Mutating a nanobody against a TetR family regulator

The target was a TetR family transcriptional regulator from Actinomycetes, possibly a single domain of it, and the binder was a nanobody.

Target sequence: MKAVTHPAPARTRDRLLDAAAGLITGEGWPAVTMGKLAAQVGVSRQTVYNELGSKAELAEALVLRETERFAERVGEVAAAHPGQPVDGVTAAFRQTLEAARVNPLLLIALGCPKGGQDDFLPLLTTRPEGVLERSVDTVATLFARCYPEAGLTLSEWTVAVEAIVRLLLSHLVQPSGSAAHAVGQMRWVIGRMLGA

Starting design: DVQLVESGGGLVHPGGSLRLSCAASGRTSSILVMGWFRQAPGKDREFVAAIRWSGDSTYYADSVQGRFTISRDNDKNSVYLQMNSLKPEDTAVYYCAAFVASRRGGRIDFDYYWGRGTQVTVSS

Backbone model:
């Protein structure tokens, strides 16, 4: 018997979304079919359609879920660095940089217009500019709550976070050195933005 | 809404130990991180320790690293702070805090919820 309480079993919808995300990461969007999802999760094709709807609705759900998971991961990091906005924002940048190198859905959630998933992006009703704006607004609000001592307004946080996300995307698309180099450069920039 | 109730504070001699408890109630499924802050007289509230609600990740302030241990019991919706090798500098009101993500109208909002605090006094 394990000493730690098991989490509740995942709902079928979440298991299907996990399977789809795994196929995207491993093989790309064209590999995602309702039949493969049904087989992987052990449900009928009808159950897959009932839970996910169309392939376009699936794409929207995946991006929404990834955006939410991204915001939660950033929130966890920021909440662990109270009173230390430079350290916290830098840690969030590092975590996101590392995660986005292996997660194409995260690139899309950050508003990247080109992430190797060409057949995926046309299915989204929200354009890449809107996805970026949504993600930036969420993270700016989060940092404003975690770091009121930084003295920035929400508008100023929005400007800072958008700049940080665009620089993160630049390092992912056109790296100029190691991840440690990118983080070190970005720590200096963040320090200047926040008046440290 | 999330409500937090601390217990376990008290008076202890330097070098002693205390264990703080914090019970969460209400919309506990929305909790991302729980932890402890403290506020000494005349000082700002400062971070002590935090634990991820759905994982094993723990975080500590440098001043308590190696002396304090945070843990959780998901069955009781509770977190604990085991405080060992206590010093007079640890004297403070200790507050339980929860960092919560909630969805409203297709957006995610983040809020902190706080307990009332429990006094820890380490007499020199």
């Amino acid at each position: 018997m394990k000493a730690v309480t098991h989490p509740a079993p995942a709902r079928t919808r979440d298991r299907l979304l996990d399977a789809a995300a795994g196929l995207i990461t491993g093989e790309g969007w064209p590999a995602v079919t309702m039949g493969k999802l049904a087989a992987q999760v052990g449900v009928s094709r009808q159950t897959v359609y009932n839970e996910l709807g169309s392939k376009a609705e699936l794409a929207e759900a995946l991006v929404l879920r990834e955006t939410e998971r991204f915001a939660e991961r950033v929130g966890e990091v920021a909440a662990a660095h109270p009173g230390q906005p430079v350290d916290g924002v830098t840690a969030a940048f590092r975590q996101t940089l590392e995660a986005a190198r292996v997660n194409p859905l995260l690139l899309i959630a950050l508003g990247c217009p080109k992430g190797g998933q060409d057949d995926f992006l046309p299915l989204l009703t929200t354009r890449p500019e809107g996805v970026l704006e949504r993600s930036v607004d969420t993270v700016a609000t989060l940092f404003a709550r975690c770091y009121p001592e930084a003295g920035l307004t929400l508008s100023e946080w929005t400007v800072a976070v958008e700049a940080i996300v665009r620089l993160l995307l630049s390092h992912l698309v056109q790296p100029s050195g190691s991840a440690a180099h990118a983080v070190g450069q970005m720590r200096w920039v963040i320090g200047r933005m926040l008046g440290a | 809404d999330v409500q937090l109730v601390e217990s376990g504070g008290g008076l202890v001699h330097p070098g002693g130990s205390l264990r703080l408890s914090c019970a969460a109630s209400g919309r506990t499924s929305s909790i991302l991180v729980m932890g402890w802050f403290r506020q000494a007289p005349g000082k700002d509230r400062e971070f002590v320790a935090a634990i991820r609600w759905s994982g094993d990740s723990t975080y500590y302030a440098d001043s308590v690293q190696g002396r304090f241990t945070i843990s959780r019991d998901n069955d009781k919706n509770s977190v604990y702070l085991q405080m060992n090798s206590l010093k007079p500098e640890d004297t403070a009101v200790y507050y339980c805090a929860a960092f919560v993500a909630s969805r409203r109208g297709g957006r995610i909002d983040f809020d902190y919820y706080w307990g009332r605090g429990t006094q820890v006094t380490v007499s020199s």

The starting design sat against a mostly helical face of the target. Its CDR3 reached from target E68 to R145 and covered a largely nonpolar patch around A71, G75, A79, L142 and C146. CDR1 and CDR2 gathered around target E76 and A80, while framework residues F37 and F47 rested on P82 in a target loop. Residues are numbered sequentially along each chain, not by an antibody scheme. All structures and effects here are computational: a prediction, not an assay, decided each outcome.

Step 1. R103->L replaced a CDR3 arginine that formed a salt bridge with target E68. Where this mutation was made, predicted affinity fell steeply. The variant had no reliable pose, so its contacts could not be read. Leucine cannot pair with a carboxylate, and losing that pairing probably loosened this end of the interface. The starting design remained the current lead.

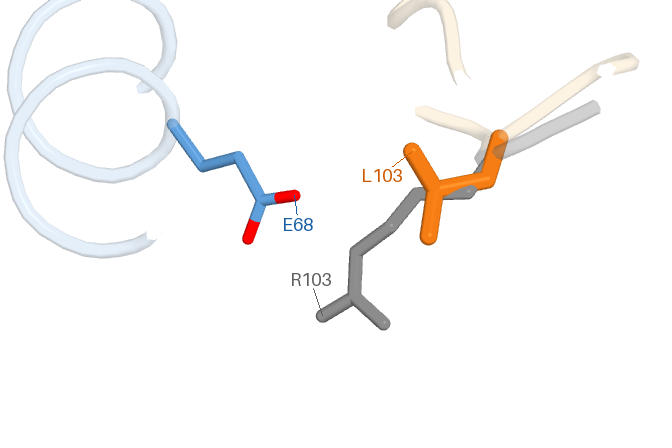
R103->L beside target E68, with the old side chain in gray, the new one in orange and the target in blue. In every panel, a dashed line is a polar contact in that particular model; the discussion ignores those that don't recur across predictions.

Step 2. Evaluated I108->P, at a CDR3 residue that lay against target E68. This binder was predicted to bind more weakly than the current lead and was dropped. Proline touched E68, A71 and T138, and binder R107 and D109 gained salt bridges to target D137 and R145. However, binder D111 lost its bridge to R145, and L32 left target E72. Proline's rigid ring may have bent the loop unfavorably, outweighing the added contacts.

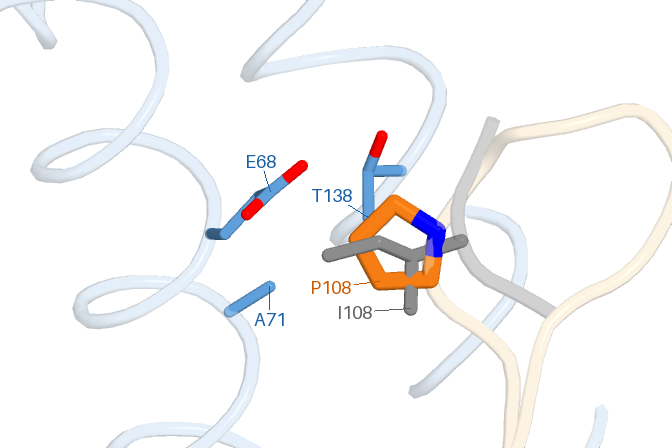
I108->P with target E68, A71 and T138.

Step 3. R103->E reversed the charge on the binder's partner for target E68. With this mutation, the modelled complex was far less stable, and the lead stayed as it was. No dependable placement emerged. Glutamate would be expected to repel E68, but neutral leucine had also fared badly, so the shared cause was probably the loss of arginine's long, positive side chain.

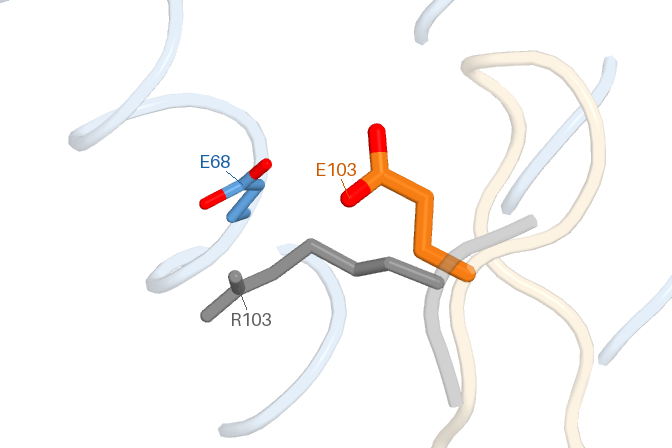
R103->E laid onto the earlier design's pose, beside target E68.

Step 4. Assessed F99->T, at the CDR3 phenylalanine that covered target G75, A79, L142 and C146. The binder was predicted to underperform the current lead by a wide margin and was set aside. It could not be placed with confidence. Small, polar threonine was probably unable to cover the nonpolar surface that the ring had occupied.

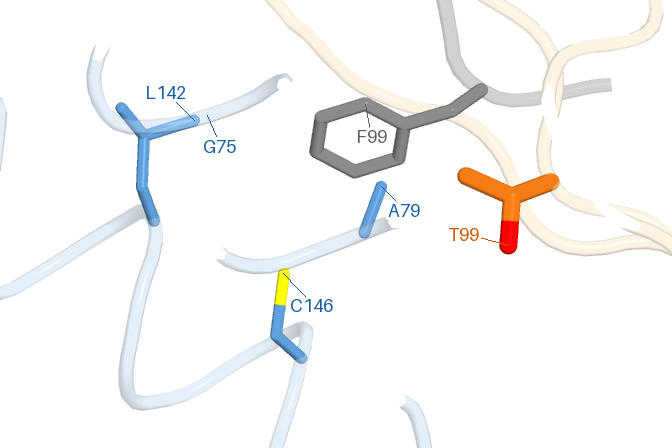
F99->T with target G75, A79, L142 and C146.

Step 5. D111->N removed the charge from a CDR3 aspartate paired with target R145. Predicted affinity was preserved, and the lead did not change. Asparagine formed a hydrogen bond to the same arginine, suggesting that a neutral polar partner served about as well as an acidic one.

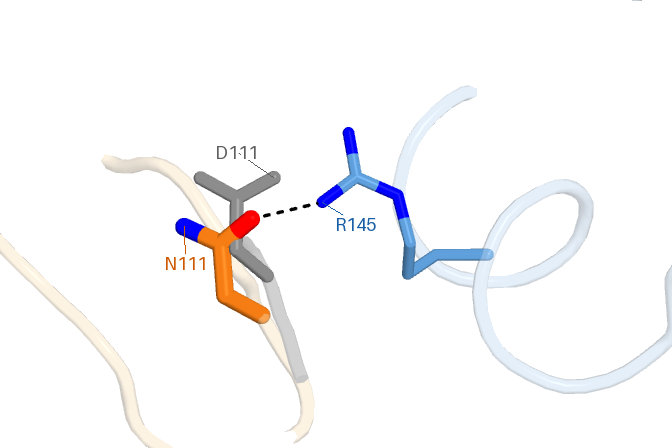
D111->N beside target R145.

Step 6. Evaluated I108->L, again at the binder residue resting on target E68. This variant was predicted to bind more strongly and became the current lead. Leucine kept E68 and reached T138, while binder F110 also met T138 and D109 formed a salt bridge with target R145. Proline had made some of the same gains, so those alone did not explain the result. Leucine, which branches farther from the backbone than isoleucine, may have fitted better without proline's constraint on the loop.

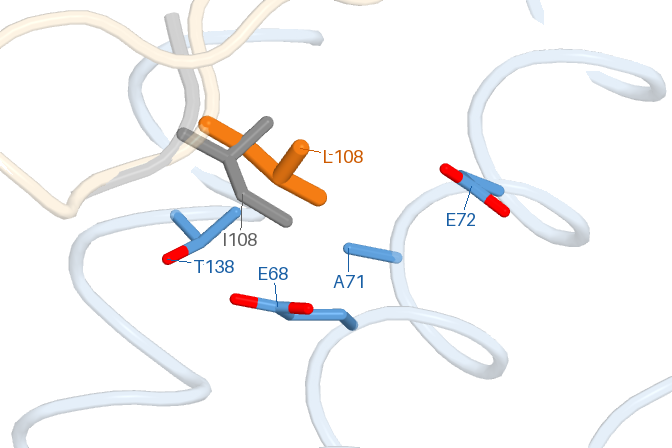
I108->L with target E68, A71, E72 and T138.

Step 7. D109->Y replaced the CDR3 aspartate that had just paired with target R145. The computed complex was about as stable as before, and the mutation was not kept. Tyrosine made no lasting contact with the target, which implied that the new salt bridge contributed little.

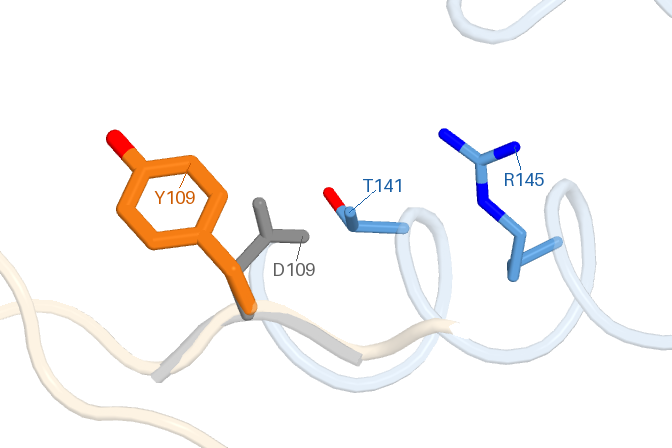
D109->Y with target T141 and R145.

Step 8. Assessed F99->E, where the binder's ring now lay on target G75, A79 and C146. In the prediction, the variant fell far below the current lead and was discarded. Its position on the target was unresolved. Glutamate removed the ring and would have brought a charge onto a nonpolar patch, where shedding its surrounding water is costly.

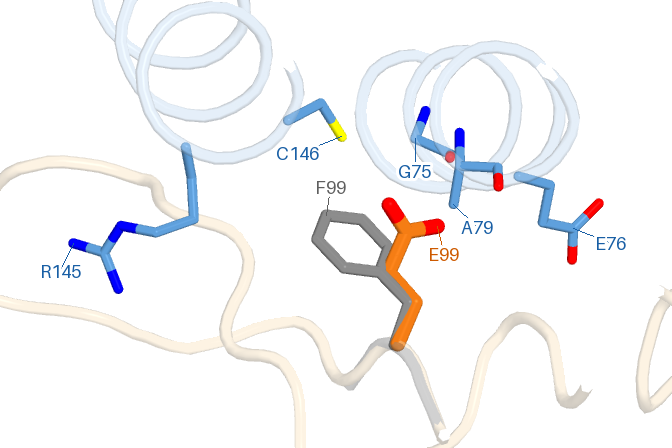
F99->E laid onto the earlier design's pose, with target G75, E76, A79, R145 and C146.

Step 9. A101->N enlarged a CDR3 alanine that only grazed target E72. Predicted affinity dropped sharply, and the lead was unchanged. Asparagine gained a hydrogen bond to E72, but binder L32 lost target G75, and binder G106 lost a backbone hydrogen bond to target R134. The larger side chain may have crowded a tight spot and displaced the neighboring loops.

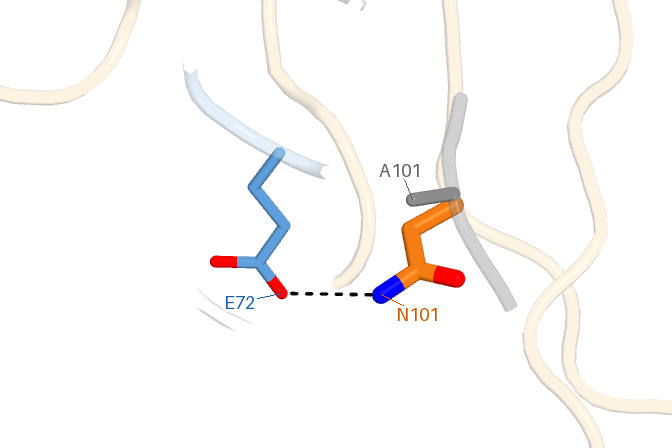
A101->N beside target E72.

Step 10. Evaluated D109->E, lengthening the binder's acidic partner for target R145. This binder was expected to bind about as strongly as the current lead and was not carried forward. Glutamate held no stable target contact, again suggesting that the bridge was dispensable. The bond from binder G106 to target R134 vanished here too, so its loss alone was unlikely to explain step 9.

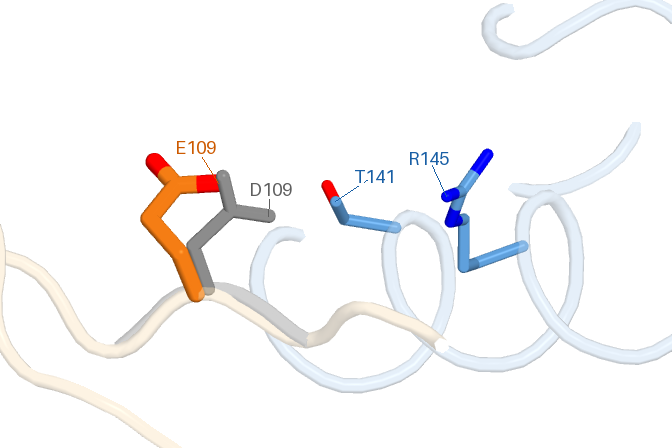
D109->E with target T141 and R145.

Step 11. Y112->W replaced a CDR3 tyrosine that brushed target A79, R145 and C146. With this mutation, the predicted complex was much more stable, and the variant became the current lead. Tryptophan settled against A79, P82 and C146 and formed a hydrogen bond to the C146 backbone. Binder S54 also gained a backbone hydrogen bond to target E76, and F99 met R145. The broader indole probably filled space that tyrosine had left open, while its ring NH offered a donor suited to a backbone carbonyl.

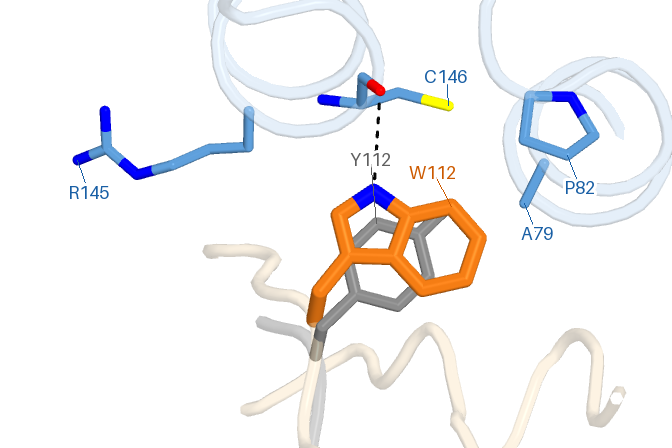
Y112->W with target A79, P82, R145 and C146.

Step 12. Assessed A50->M, at a CDR2 alanine with no consistent target contact. The binder was predicted to outperform the current lead and replaced it. Methionine made only light contact with target A79, A80 and P82, while binder F99 lost G75 and L108 lost T138. These contacts did not clearly explain the gain, though a flexible, nonpolar side chain may have filled a gap near the target loop.

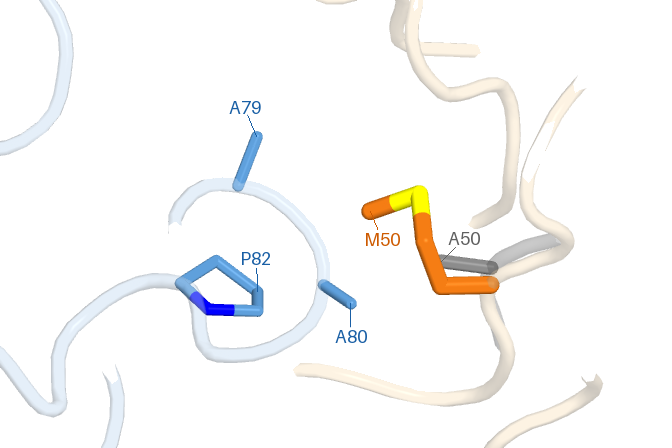
A50->M with target A79, A80 and P82.

Step 13. R52->V shortened a CDR2 arginine that lay against target E76 and A80 and formed a salt bridge with E76. Modelled affinity held about level, and the lead kept arginine. Valine still touched E76, and binder L108 regained target T138, but the bridge disappeared along with the backbone hydrogen bonds from binder W53 and S54 to E76. Nonpolar contact with this glutamate appeared to be enough.

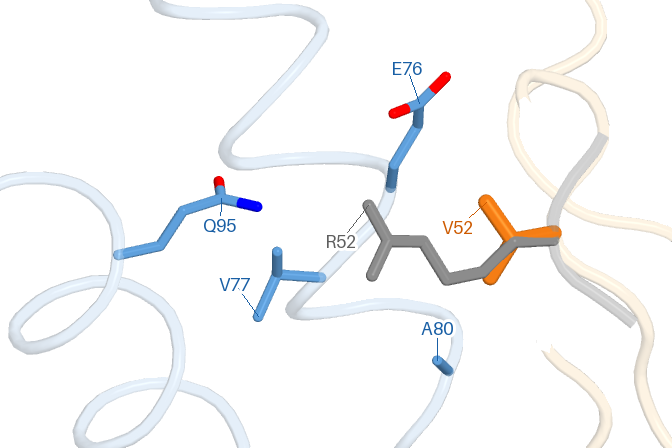
R52->V with target E76, V77, A80 and Q95.

Step 14. Evaluated F99->M, with the binder's ring now against target A79, R145 and C146. This variant was predicted to bind far more weakly than the current lead and was dropped. Methionine kept A79 and C146, but neither it nor binder F110 lay against R145, which paired with binder D111 instead. Binder W53 and S54 also lost their backbone bonds to target E76, although that had been tolerated in step 13. Together with threonine and glutamate, methionine suggested that the site needed a broad, flat ring, beyond nonpolar character alone.

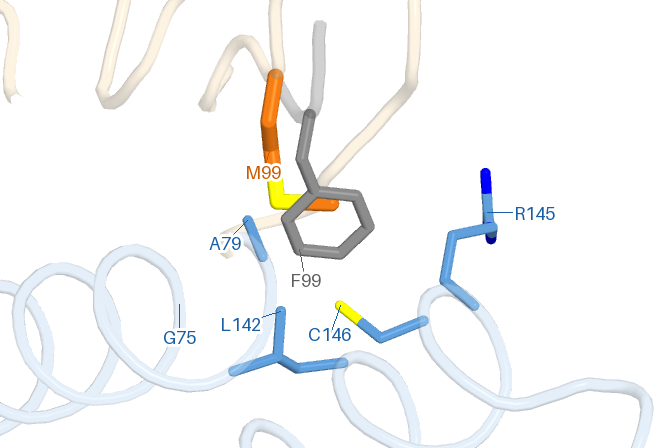
F99->M with target G75, A79, L142, R145 and C146.

Step 15. S29->L changed a CDR1 serine that made no persistent contact with the target. The computed complex was about as stable as before, and the lead stood. Leucine did not engage the target either, so this position probably lay too far from the interface to matter.

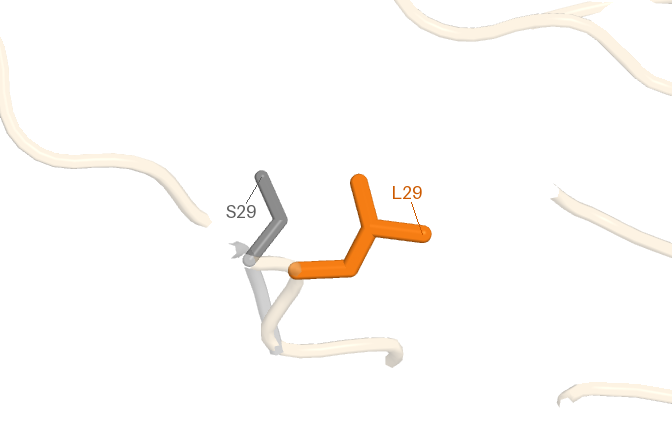
S29->L, with no target residue close enough to be drawn.

The best design overall came from step 12 and carried I108->L, Y112->W and A50->M. It was predicted to bind far better than the starting design, with a confidently modelled interface.

Final design: DVQLVESGGGLVHPGGSLRLSCAASGRTSSILVMGWFRQAPGKDREFVAMIRWSGDSTYYADSVQGRFTISRDNDKNSVYLQMNSLKPEDTAVYYCAAFVASRRGGRLDFDWYWGRGTQVTVSS

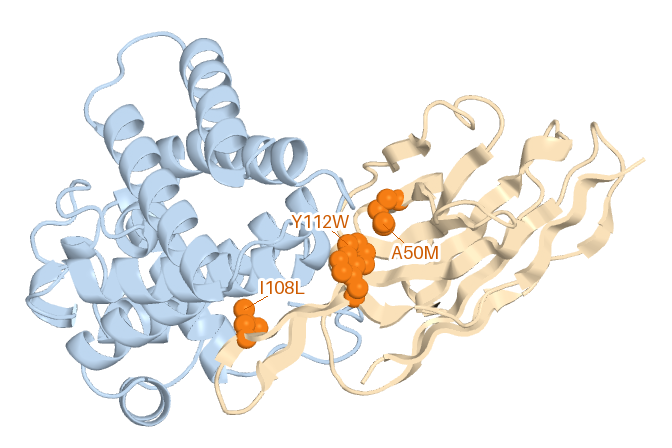
The whole final complex, with the target in pale blue, the binder in pale orange and the side chains that differ from the start as orange spheres.

For this target, the predictions favored aromatic cover over A79, P82 and C146: phenylalanine at binder position 99 and tryptophan at 112, which also bonded to the target backbone. Methionine at binder 50 helped nearby. At target E68, they favored arginine at binder 103 and leucine at 108, with a small alanine at 101 near target E72. Binder L32, V33, F37, F47, Y59 and F110 supplied further packing but were never mutated.

The salt bridges from binder 52 to target E76, and from 109 or 111 to target R145, could each be given up at little predicted cost. The predictions argued against replacing the ring at binder 99 or the positive charge at 103, and against proline at 108 or asparagine at 101, even though those last mutations added contacts.